# Refining a minibinder against a Brevibacterium flavodoxin domain

A tyrosine on a surface loop was the landmark of this site on a flavodoxin domain-containing protein from Brevibacterium. Nearby lay a helix rich in methionine and leucine, a phenylalanine, and several arginines. The binder was a 68-residue protein with three helices.

Target sequence: MPWHIVHSSKHGTARSYAEILAADLGTGAHPLADPAPAGAPVILVAPIYAGRIPGLAELRRRSGEPAAAVLVGLMPIDSSRRAEVARAHLGDTPVFQVPGRIRWAELGLRERVMMHTLGAITRLRRRRTATDEQFLALLGTDSGAVDPAALDPVRAWAERARR

Starting binder: MSKEERKAIAKLLDDVQKYIDENKGDKTKYDIVKDYVVEALDDLGDLDEEFIDYLADLLLEAMEERNA

Co-folded model of the target and the binder:
Amino acid sequence: MPWHIVHSSKHGTARSYAEILAADLGTGAHPLADPAPAGAPVILVAPIYAGRIPGLAELRRRSGEPAAAVLVGLMPIDSSRRAEVARAHLGDTPVFQVPGRIRWAELGLRERVMMHTLGAITRLRRRRTATDEQFLALLGTDSGAVDPAALDPVRAWAERARR
Amino acid sequence: MSKEERKAIAKLLDDVQKYIDENKGDKTKYDIVKDYVVEALDDLGDLDEEFIDYLADLLLEAMEERNA
Repeated sequence: MPWHIVHSSKHGTARSYAEILAADLGTGAHPLADPAPAGAPVILVAPIYAGRIPGLAELRRRSGEPAAAVLVGLMPIDSSRRAEVARAHLGDTPVFQVPGRIRWAELGLRERVMMHTLGAITRLRRRRTATDEQFLALLGTDSGAVDPAALDPVRAWAERARR
Repeated sequence: MSKEERKAIAKLLDDVQKYIDENKGDKTKYDIVKDYVVEALDDLGDLDEEFIDYLADLLLEAMEERNA
């Protein structure tokens, strides 16, 4: 059975990763609303947000457990925290993490002003943490592209699992 | 720090304080500020809980320093 790649991104980042992965695996990427063929193994590509994985519950209702999940996170501020959330929702299901993005040019003026102002506040700190430095680096970058190399472990896993 | 940056910081902190005042009730101040962050940055996408917590802490610290 070919892989059924499903994405649940509100803003298209999970979709972009799903499309790249699907092309690498010789299959299609699908929105959550498209039903999986009966018996098709499913990979979910979704953000991890506020302790949740959007689309996971609906996927389970429609198609059963995914065979793997690719989770999109904006910053790996605490990768063990993200792993705890993934384990709570997905148990022993294989999980892969890929970096998210911010599309600065698509933000409204108020959001851009707020983010710039938060940056100014952060630069005023006398003792900046590694997290502060990650935030400041993020502010100056239009990271409109995804990181396809982050999918290498997913592709390798999926090819092995397919035998 | 430029005059424009100082004005922007003061405006933001005033806006957050107004939001806290309008939403006080059963929630803690920290939770209200987290709500502010989520609503203000809804268009960012890909936010995670750790980033929301980070931004809320940053705002609360700045407000407390201003009020000290």

All structures and binding effects described here were computed, not measured in a laboratory. Each candidate was built on, and compared with, the best design so far, called the template. Substitutions always refer to the binder, and the partners they touched belong to the target.

## D42G and E61M

Binder Asp42 (helix 2) and Glu61 (helix 3) formed salt bridges with target Lys10 and Arg125, respectively. The takeaway for this pair was that predicted binding held steady. Gly42 had no lasting partner, while Met61 lay against Arg125, so neither bridge seemed essential.

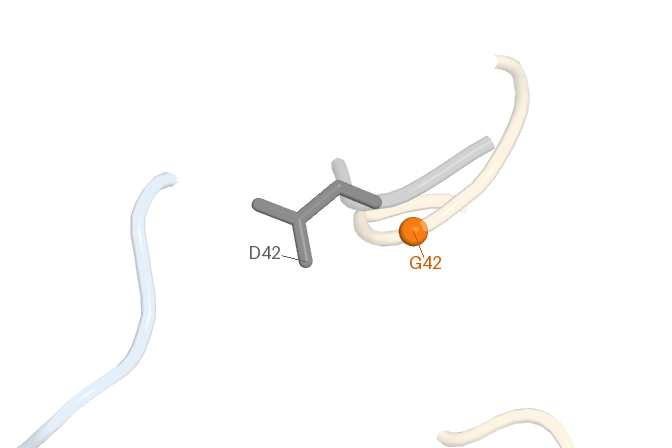
D42G, with the old side chain gray and the new residue orange; target residues, blue in these close-ups, are too distant to appear. These views use one predicted model apiece and draw its polar contacts as dashes; a bond that most other predictions lack is treated as absent in the text.

## M1Q, E5F and L41Y

Binder Met1 rested on target Leu124, Glu5 in helix 1 grazed Ala120, and Leu41 in helix 2 touched Glu111, Met114 and Met115. Seemingly, this candidate's predicted affinity was far below the template's. Phe5 reached Thr117 and Ala120, but Gln1 lost its partner and Tyr41 kept only the methionines. Disturbed packing at either position may have contributed.

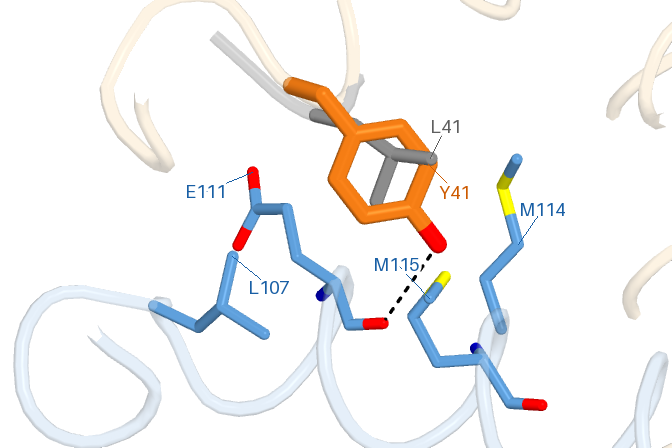
L41Y beside target Glu111, Met114 and Met115.

## L55F

Binder Leu55, in helix 3, sat against target Leu118 and Phe135. The affinity prediction showed no real departure from the template. Phe55 kept those partners and added Met115, suggesting that this greasy patch accepted a ring without rewarding it.

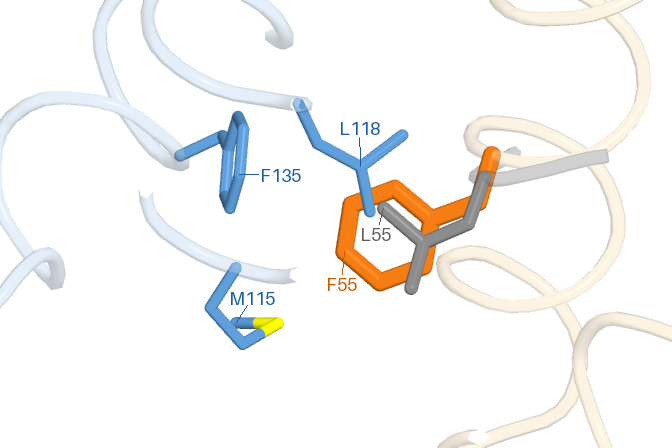
L55F with target Met115, Leu118 and Phe135.

## E4A

Binder Glu4, in helix 1, had no persistent target contact. Predicted affinity was classed as unaltered. Ala4 had none either, as suited a position outside the interface.

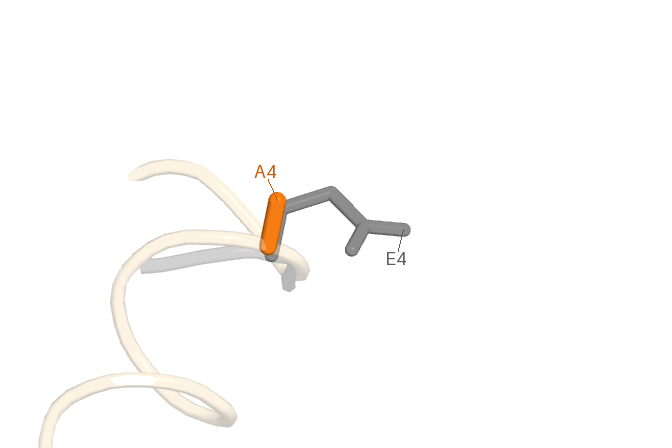
E4A, with no target residue close enough to draw.

## A8F, L41A and L44F

Binder Ala8 brushed target Thr117, Leu41 covered Glu111, Met114 and Met115, and Leu44, also in helix 2, touched Ile102, Leu107 and Met115. The candidate's modelled grip loosened. Phe8 found Val113 and Phe44 added Trp104, but Ala41 lost its contacts. The new rings perhaps could not repay uncovering the methionines.

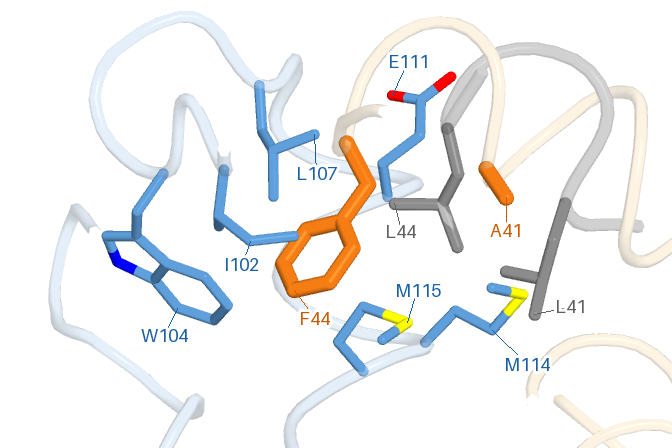
L44F and L41A near target Ile102, Trp104, Leu107, Met114 and Met115.

## D46S

Binder Asp46, in the loop between helices 2 and 3, hydrogen-bonded to target Thr13 and the backbones of Leu74 and Arg101. The takeaway was that computed binding stayed level. Ser46 retained only the Leu74 contacts, implying that the carboxylate was dispensable.

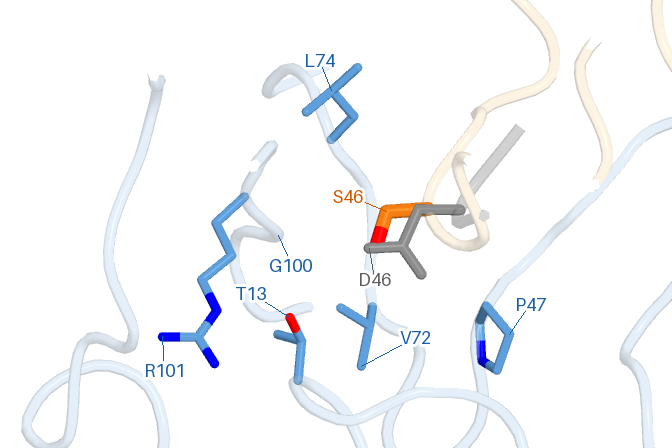
D46S with target Thr13, Leu74 and Arg101.

## G45A, L47Y and E49K

In the same loop, binder Gly45 skimmed target His11 and Leu47 leaned on Tyr49. Binder Glu49, in helix 3, touched Ala50, bonded to the Gly51 backbone and paired with Arg81. Predicted affinity appeared to match the template's. Ala45 made no steady contact, Tyr47 stayed on target Tyr49, and Lys49 kept only Ala50. Even a charge reversal seemed tolerable here.

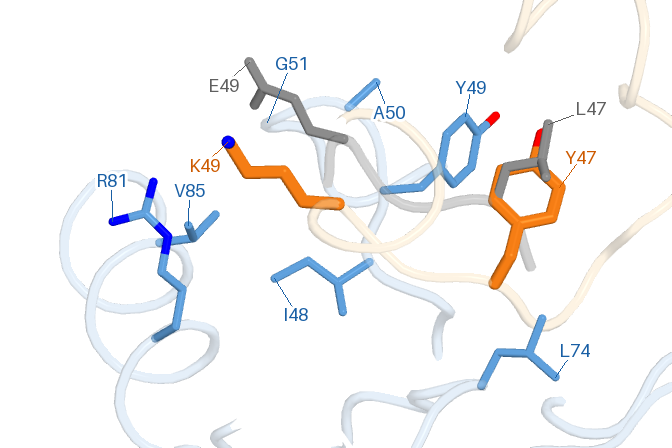
E49K and L47Y near target Tyr49, Ala50 and Arg81.

## D46T

This substitution again replaced the binder aspartate bonded to target Thr13, Leu74 and Arg101. The affinity forecast did not depart from the template's. Thr46 lost the Thr13 bond but nestled against Val72, Gly73 and Gly100, possibly an even trade.

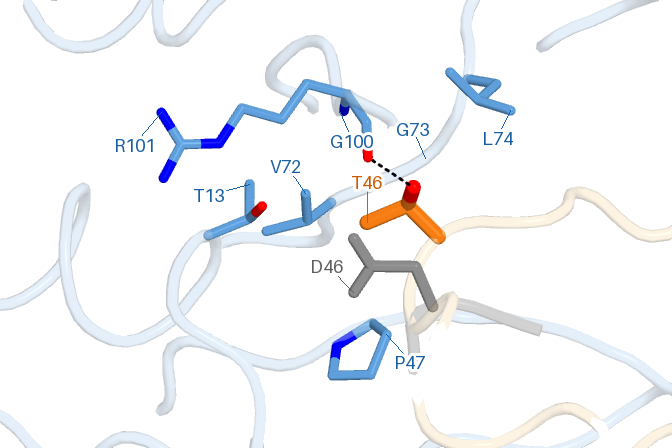
D46T among target Val72, Gly73, Leu74 and Gly100.

## F51Y and Y54V

In helix 3, binder Phe51 lay among target Leu74, Met75, Ile77, Phe135 and Leu138. Tyr54 touched Thr131 and Phe135 and hydrogen-bonded to Asp132. Predicted affinity was classed as severely compromised. No reliable binding arrangement emerged. Burying a hydroxyl among nonpolar residues, removing the ring at 54, or both could have been responsible.

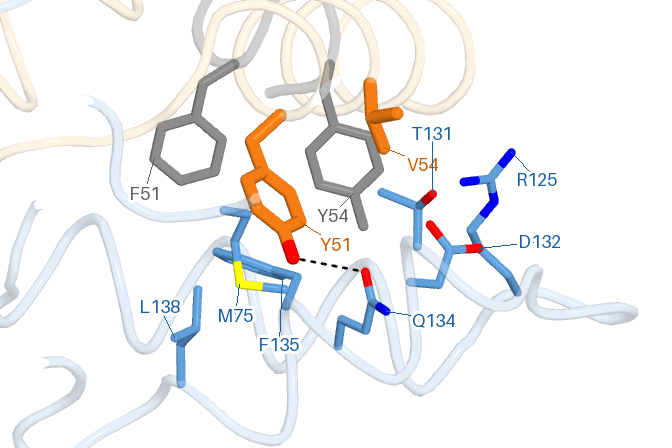
F51Y and Y54V near target Met75, Asp132, Phe135 and Leu138.

## L41R and L55M

Binder Leu41 covered target Glu111, Met114 and Met115, while Leu55 met Leu118 and Phe135. The predicted grip slackened. Arg41 turned to Tyr49, and Met55 exchanged Phe135 for Met115. A charged side chain probably suited the methionines poorly, although the two effects were not separated.

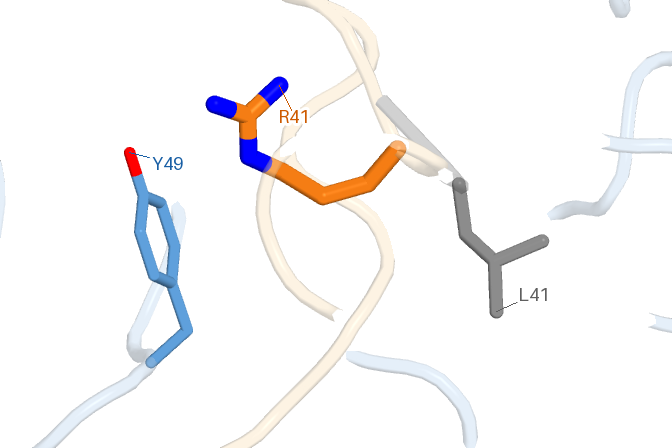
L41R beside target Tyr49.

## L58Y

Binder Leu58, in helix 3, fitted against target Leu118, Ile121 and Arg125. The takeaway was that predicted binding deteriorated. Tyr58 kept these partners and added hydrogen bonds to Thr122 and the nearby backbone, but binder Tyr36 lost target Met114. The larger ring may have disturbed packing elsewhere, outweighing its new bonds.

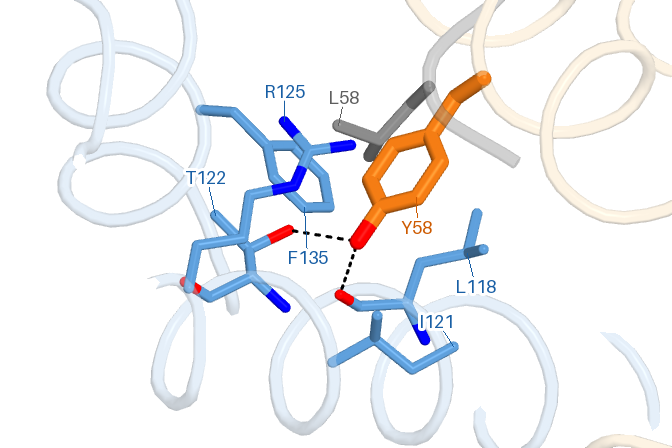
L58Y with target Leu118, Ile121, Thr122 and Arg125.

## A40S and D53E

Binder Ala40, in helix 2, touched target Met114, while Asp53 in helix 3 had no regular partner. Seemingly, modelled affinity was higher, and this candidate became the template. Ser40 stayed on Met114, and Glu53 formed a salt bridge with Arg81. Glutamate's extra reach was a plausible cause, though serine changed too and binder Leu44 and Asp46 gained contacts with target Arg103.

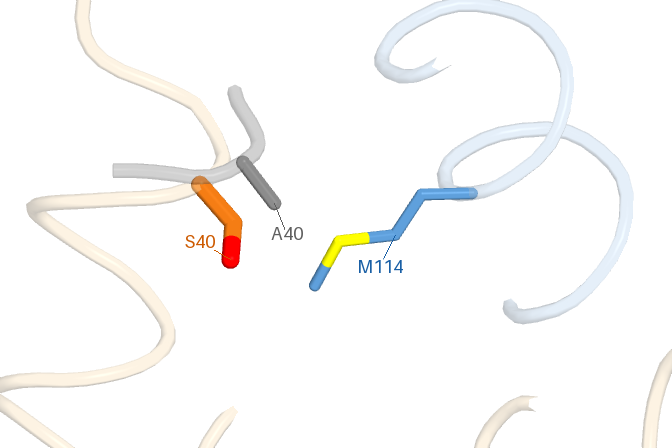
A40S beside target Met114.

## M1Y and D48L

Binder Met1 touched target Leu124. In this template, the loop residue Asp48 contacted Ile48 and Gly73, bonded to the Leu74 backbone and paired with Arg82. The affinity prediction marked a decline. Tyr1 still met Leu124, but Leu48 disengaged. Losing the aspartate's polar anchoring was the likelier cause.

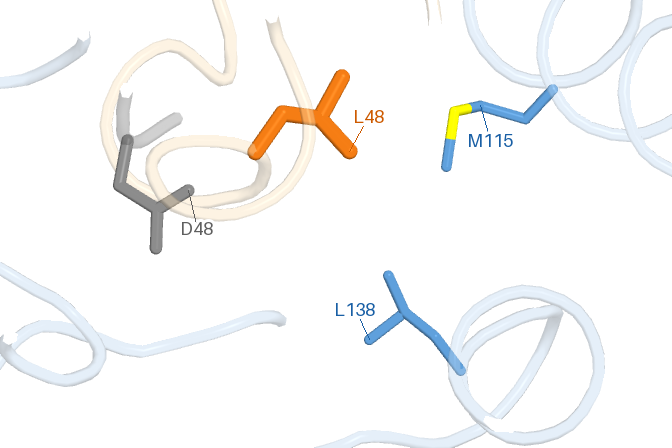
D48L with target Met115 and Leu138.

## E5D, D46Y and L55F

Binder Glu5 now paired with target Arg123, Asp46 engaged Thr13, Leu74 and Arg103, and Leu55 touched Leu118 and Phe135. Predicted affinity was classed as improved, and all three substitutions entered the template. Asp5 settled on Ala120, and Phe55 kept leucine's partners. Tyr46 hydrogen-bonded to Thr13 and the Arg101 backbone while spreading across Pro47, Val72, Gly73, Leu74 and Gly100. It may have filled space that smaller residues left empty. L55F alone had been neutral earlier, but no candidate isolated the tyrosine.

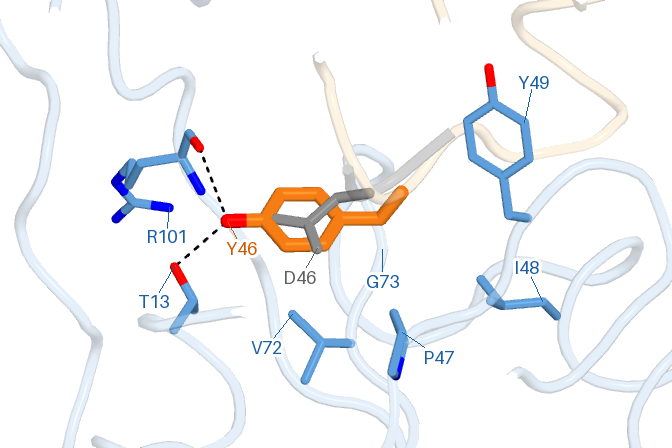
D46Y among target Thr13, Pro47, Val72, Gly73 and Arg101.

## L47Y, D48K and E53Y

Binder Leu47 rested on target Tyr49 and made backbone bonds with Ile48 and Ala50. Asp48 held Arg82 and the Leu74 and Met75 backbones, while Glu53 paired with Arg81. The computed grip weakened. Tyr47 and Lys48 were left with only Leu74, and Tyr53 hydrogen-bonded to Arg81. Removing acids from beside the arginines probably hurt, since L47Y had been tolerated in an earlier combination.

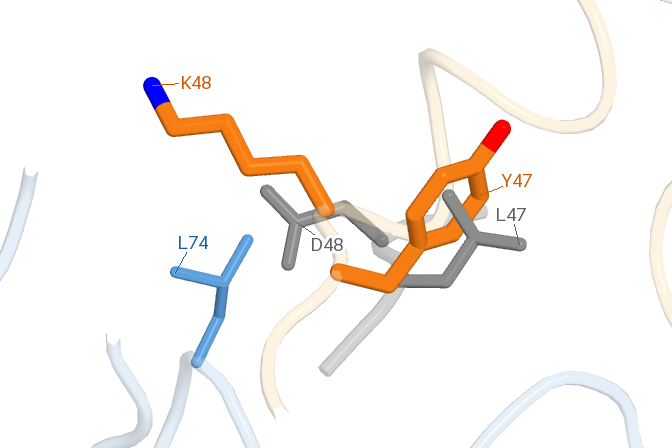
L47Y and D48K near target Leu74.

## D42Y

Binder Asp42 by now made only a backbone-mediated hydrogen bond to target Tyr49. The takeaway was that predicted binding improved, and Tyr42 joined the template. It made the same bond, so the contacts did not explain the gain.

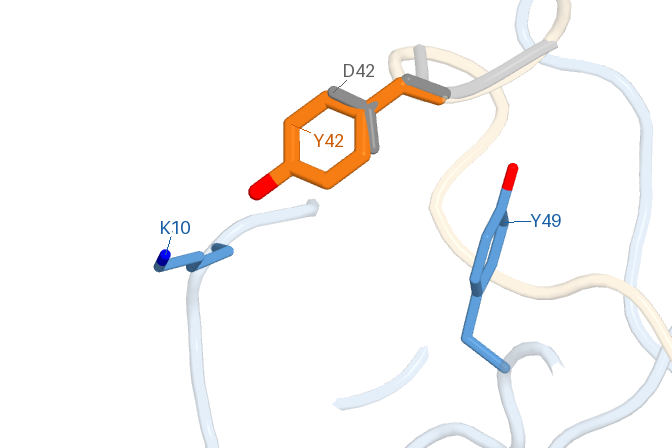
D42Y with target Lys10 and Tyr49.

## S40N, L44D and F55T

Binder Ser40 touched target Met114, Leu44 met Ile102 and Leu107, and Phe55 lay on Leu118 and Phe135. Predicted affinity appeared far lower than the template's. The binder shifted: Asn40 added a bond to Arg110, Asp44 left its nonpolar partners for the Gly12 backbone, and Thr55 lost Phe135. Polar replacements at 44 and 55 likely undermined the hydrophobic packing.

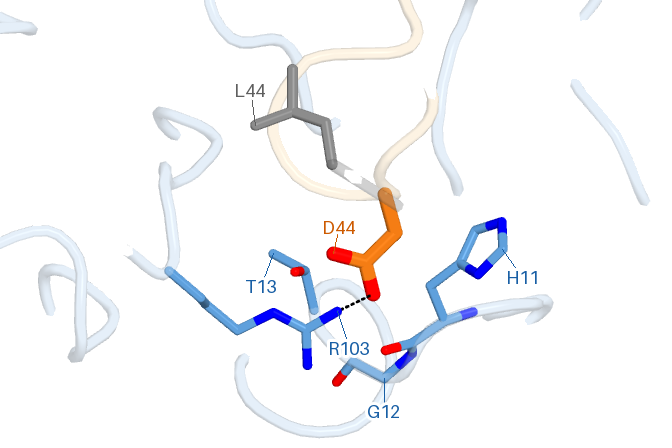
L44D near target His11, Gly12, Thr13 and Arg103.

## Y36A, F51Y and L59Y

Binder Tyr36 in helix 2 covered target Met114, Phe51 met Leu74, Met75 and Phe135, and Leu59 in helix 3 touched Leu118. The affinity forecast showed a steep decline, and the complex could not be modelled with confidence. F51Y had now appeared in two such candidates, making its hydroxyl a suspect, though it was never tested alone.

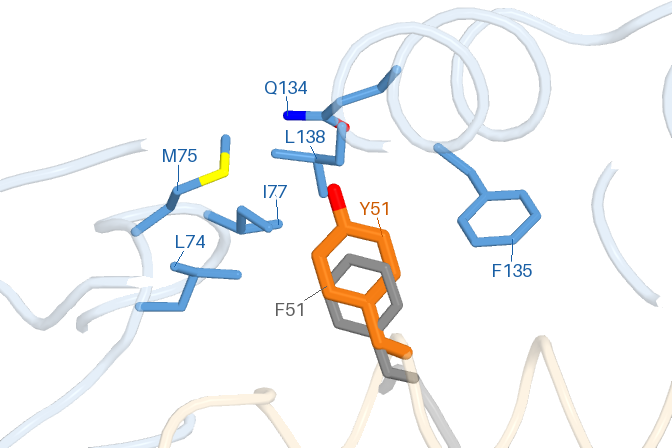
F51Y among target Leu74, Met75, Ile77 and Phe135.

## E53Q, L58F and E61Q

Binder Glu53 and Glu61 paired with target Arg81 and Arg125, while Leu58 touched Leu118, Ile121 and Arg125. Predicted affinity was classed as badly compromised, with no dependable placement of the binder. A ring at 58 may again have fitted poorly, and both acids had been neutralized, although losing Glu61 had been tolerated before.

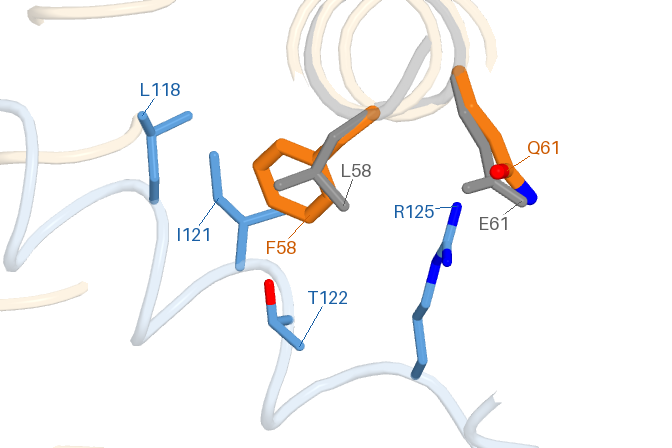
L58F and E61Q, overlaid on the template's pose, near target Leu118, Ile121 and Arg125.

## What the target wanted from a binder

The best design was the D42Y candidate, which carried E5D, A40S, D42Y, D46Y, D53E and L55F. It was predicted to bind far better than the starting design, with a confidently modelled interface.

Final binder: MSKEDRKAIAKLLDDVQKYIDENKGDKTKYDIVKDYVVESLYDLGYLDEEFIEYFADLLLEAMEERNA

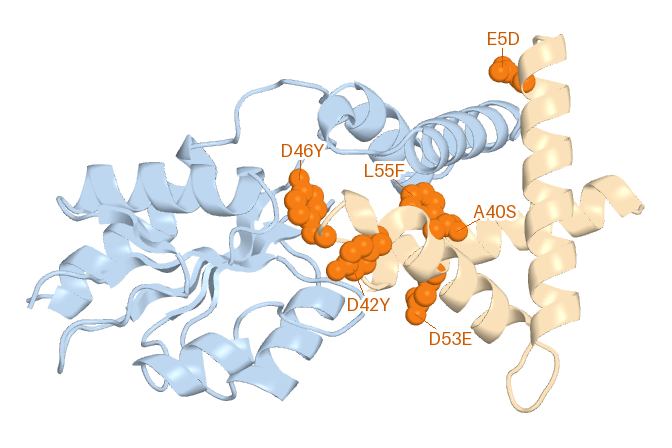
The final complex, with the target pale blue, the binder pale orange and the changed side chains as orange spheres.

The predictions favored a broad hydrophobic contact. Binder Leu41 covered target Met114 and Met115, Leu44 met Ile102 and Leu107, and Phe51, Tyr54 and leucine or phenylalanine at 55 surrounded target Phe135. Position 58 did better with leucine than with a ring.

Around that core, the preferred designs placed tyrosine at binder position 46, spanning target Thr13 and Val72, and at 42, beside target Tyr49. They kept acids at 48 and 53, facing target Arg82 and Arg81. Binder positions 4, 49 and 61 appeared more forgiving.

The predictions argued against charged residues at 41 or 44, a hydroxyl at 51, small side chains at 41, 54 or 55, and loss of the acid at 48, though these lessons came from combined substitutions. Extra hydrogen bonds did not by themselves improve predicted binding; the favored designs added contacts while preserving the hydrophobic fit.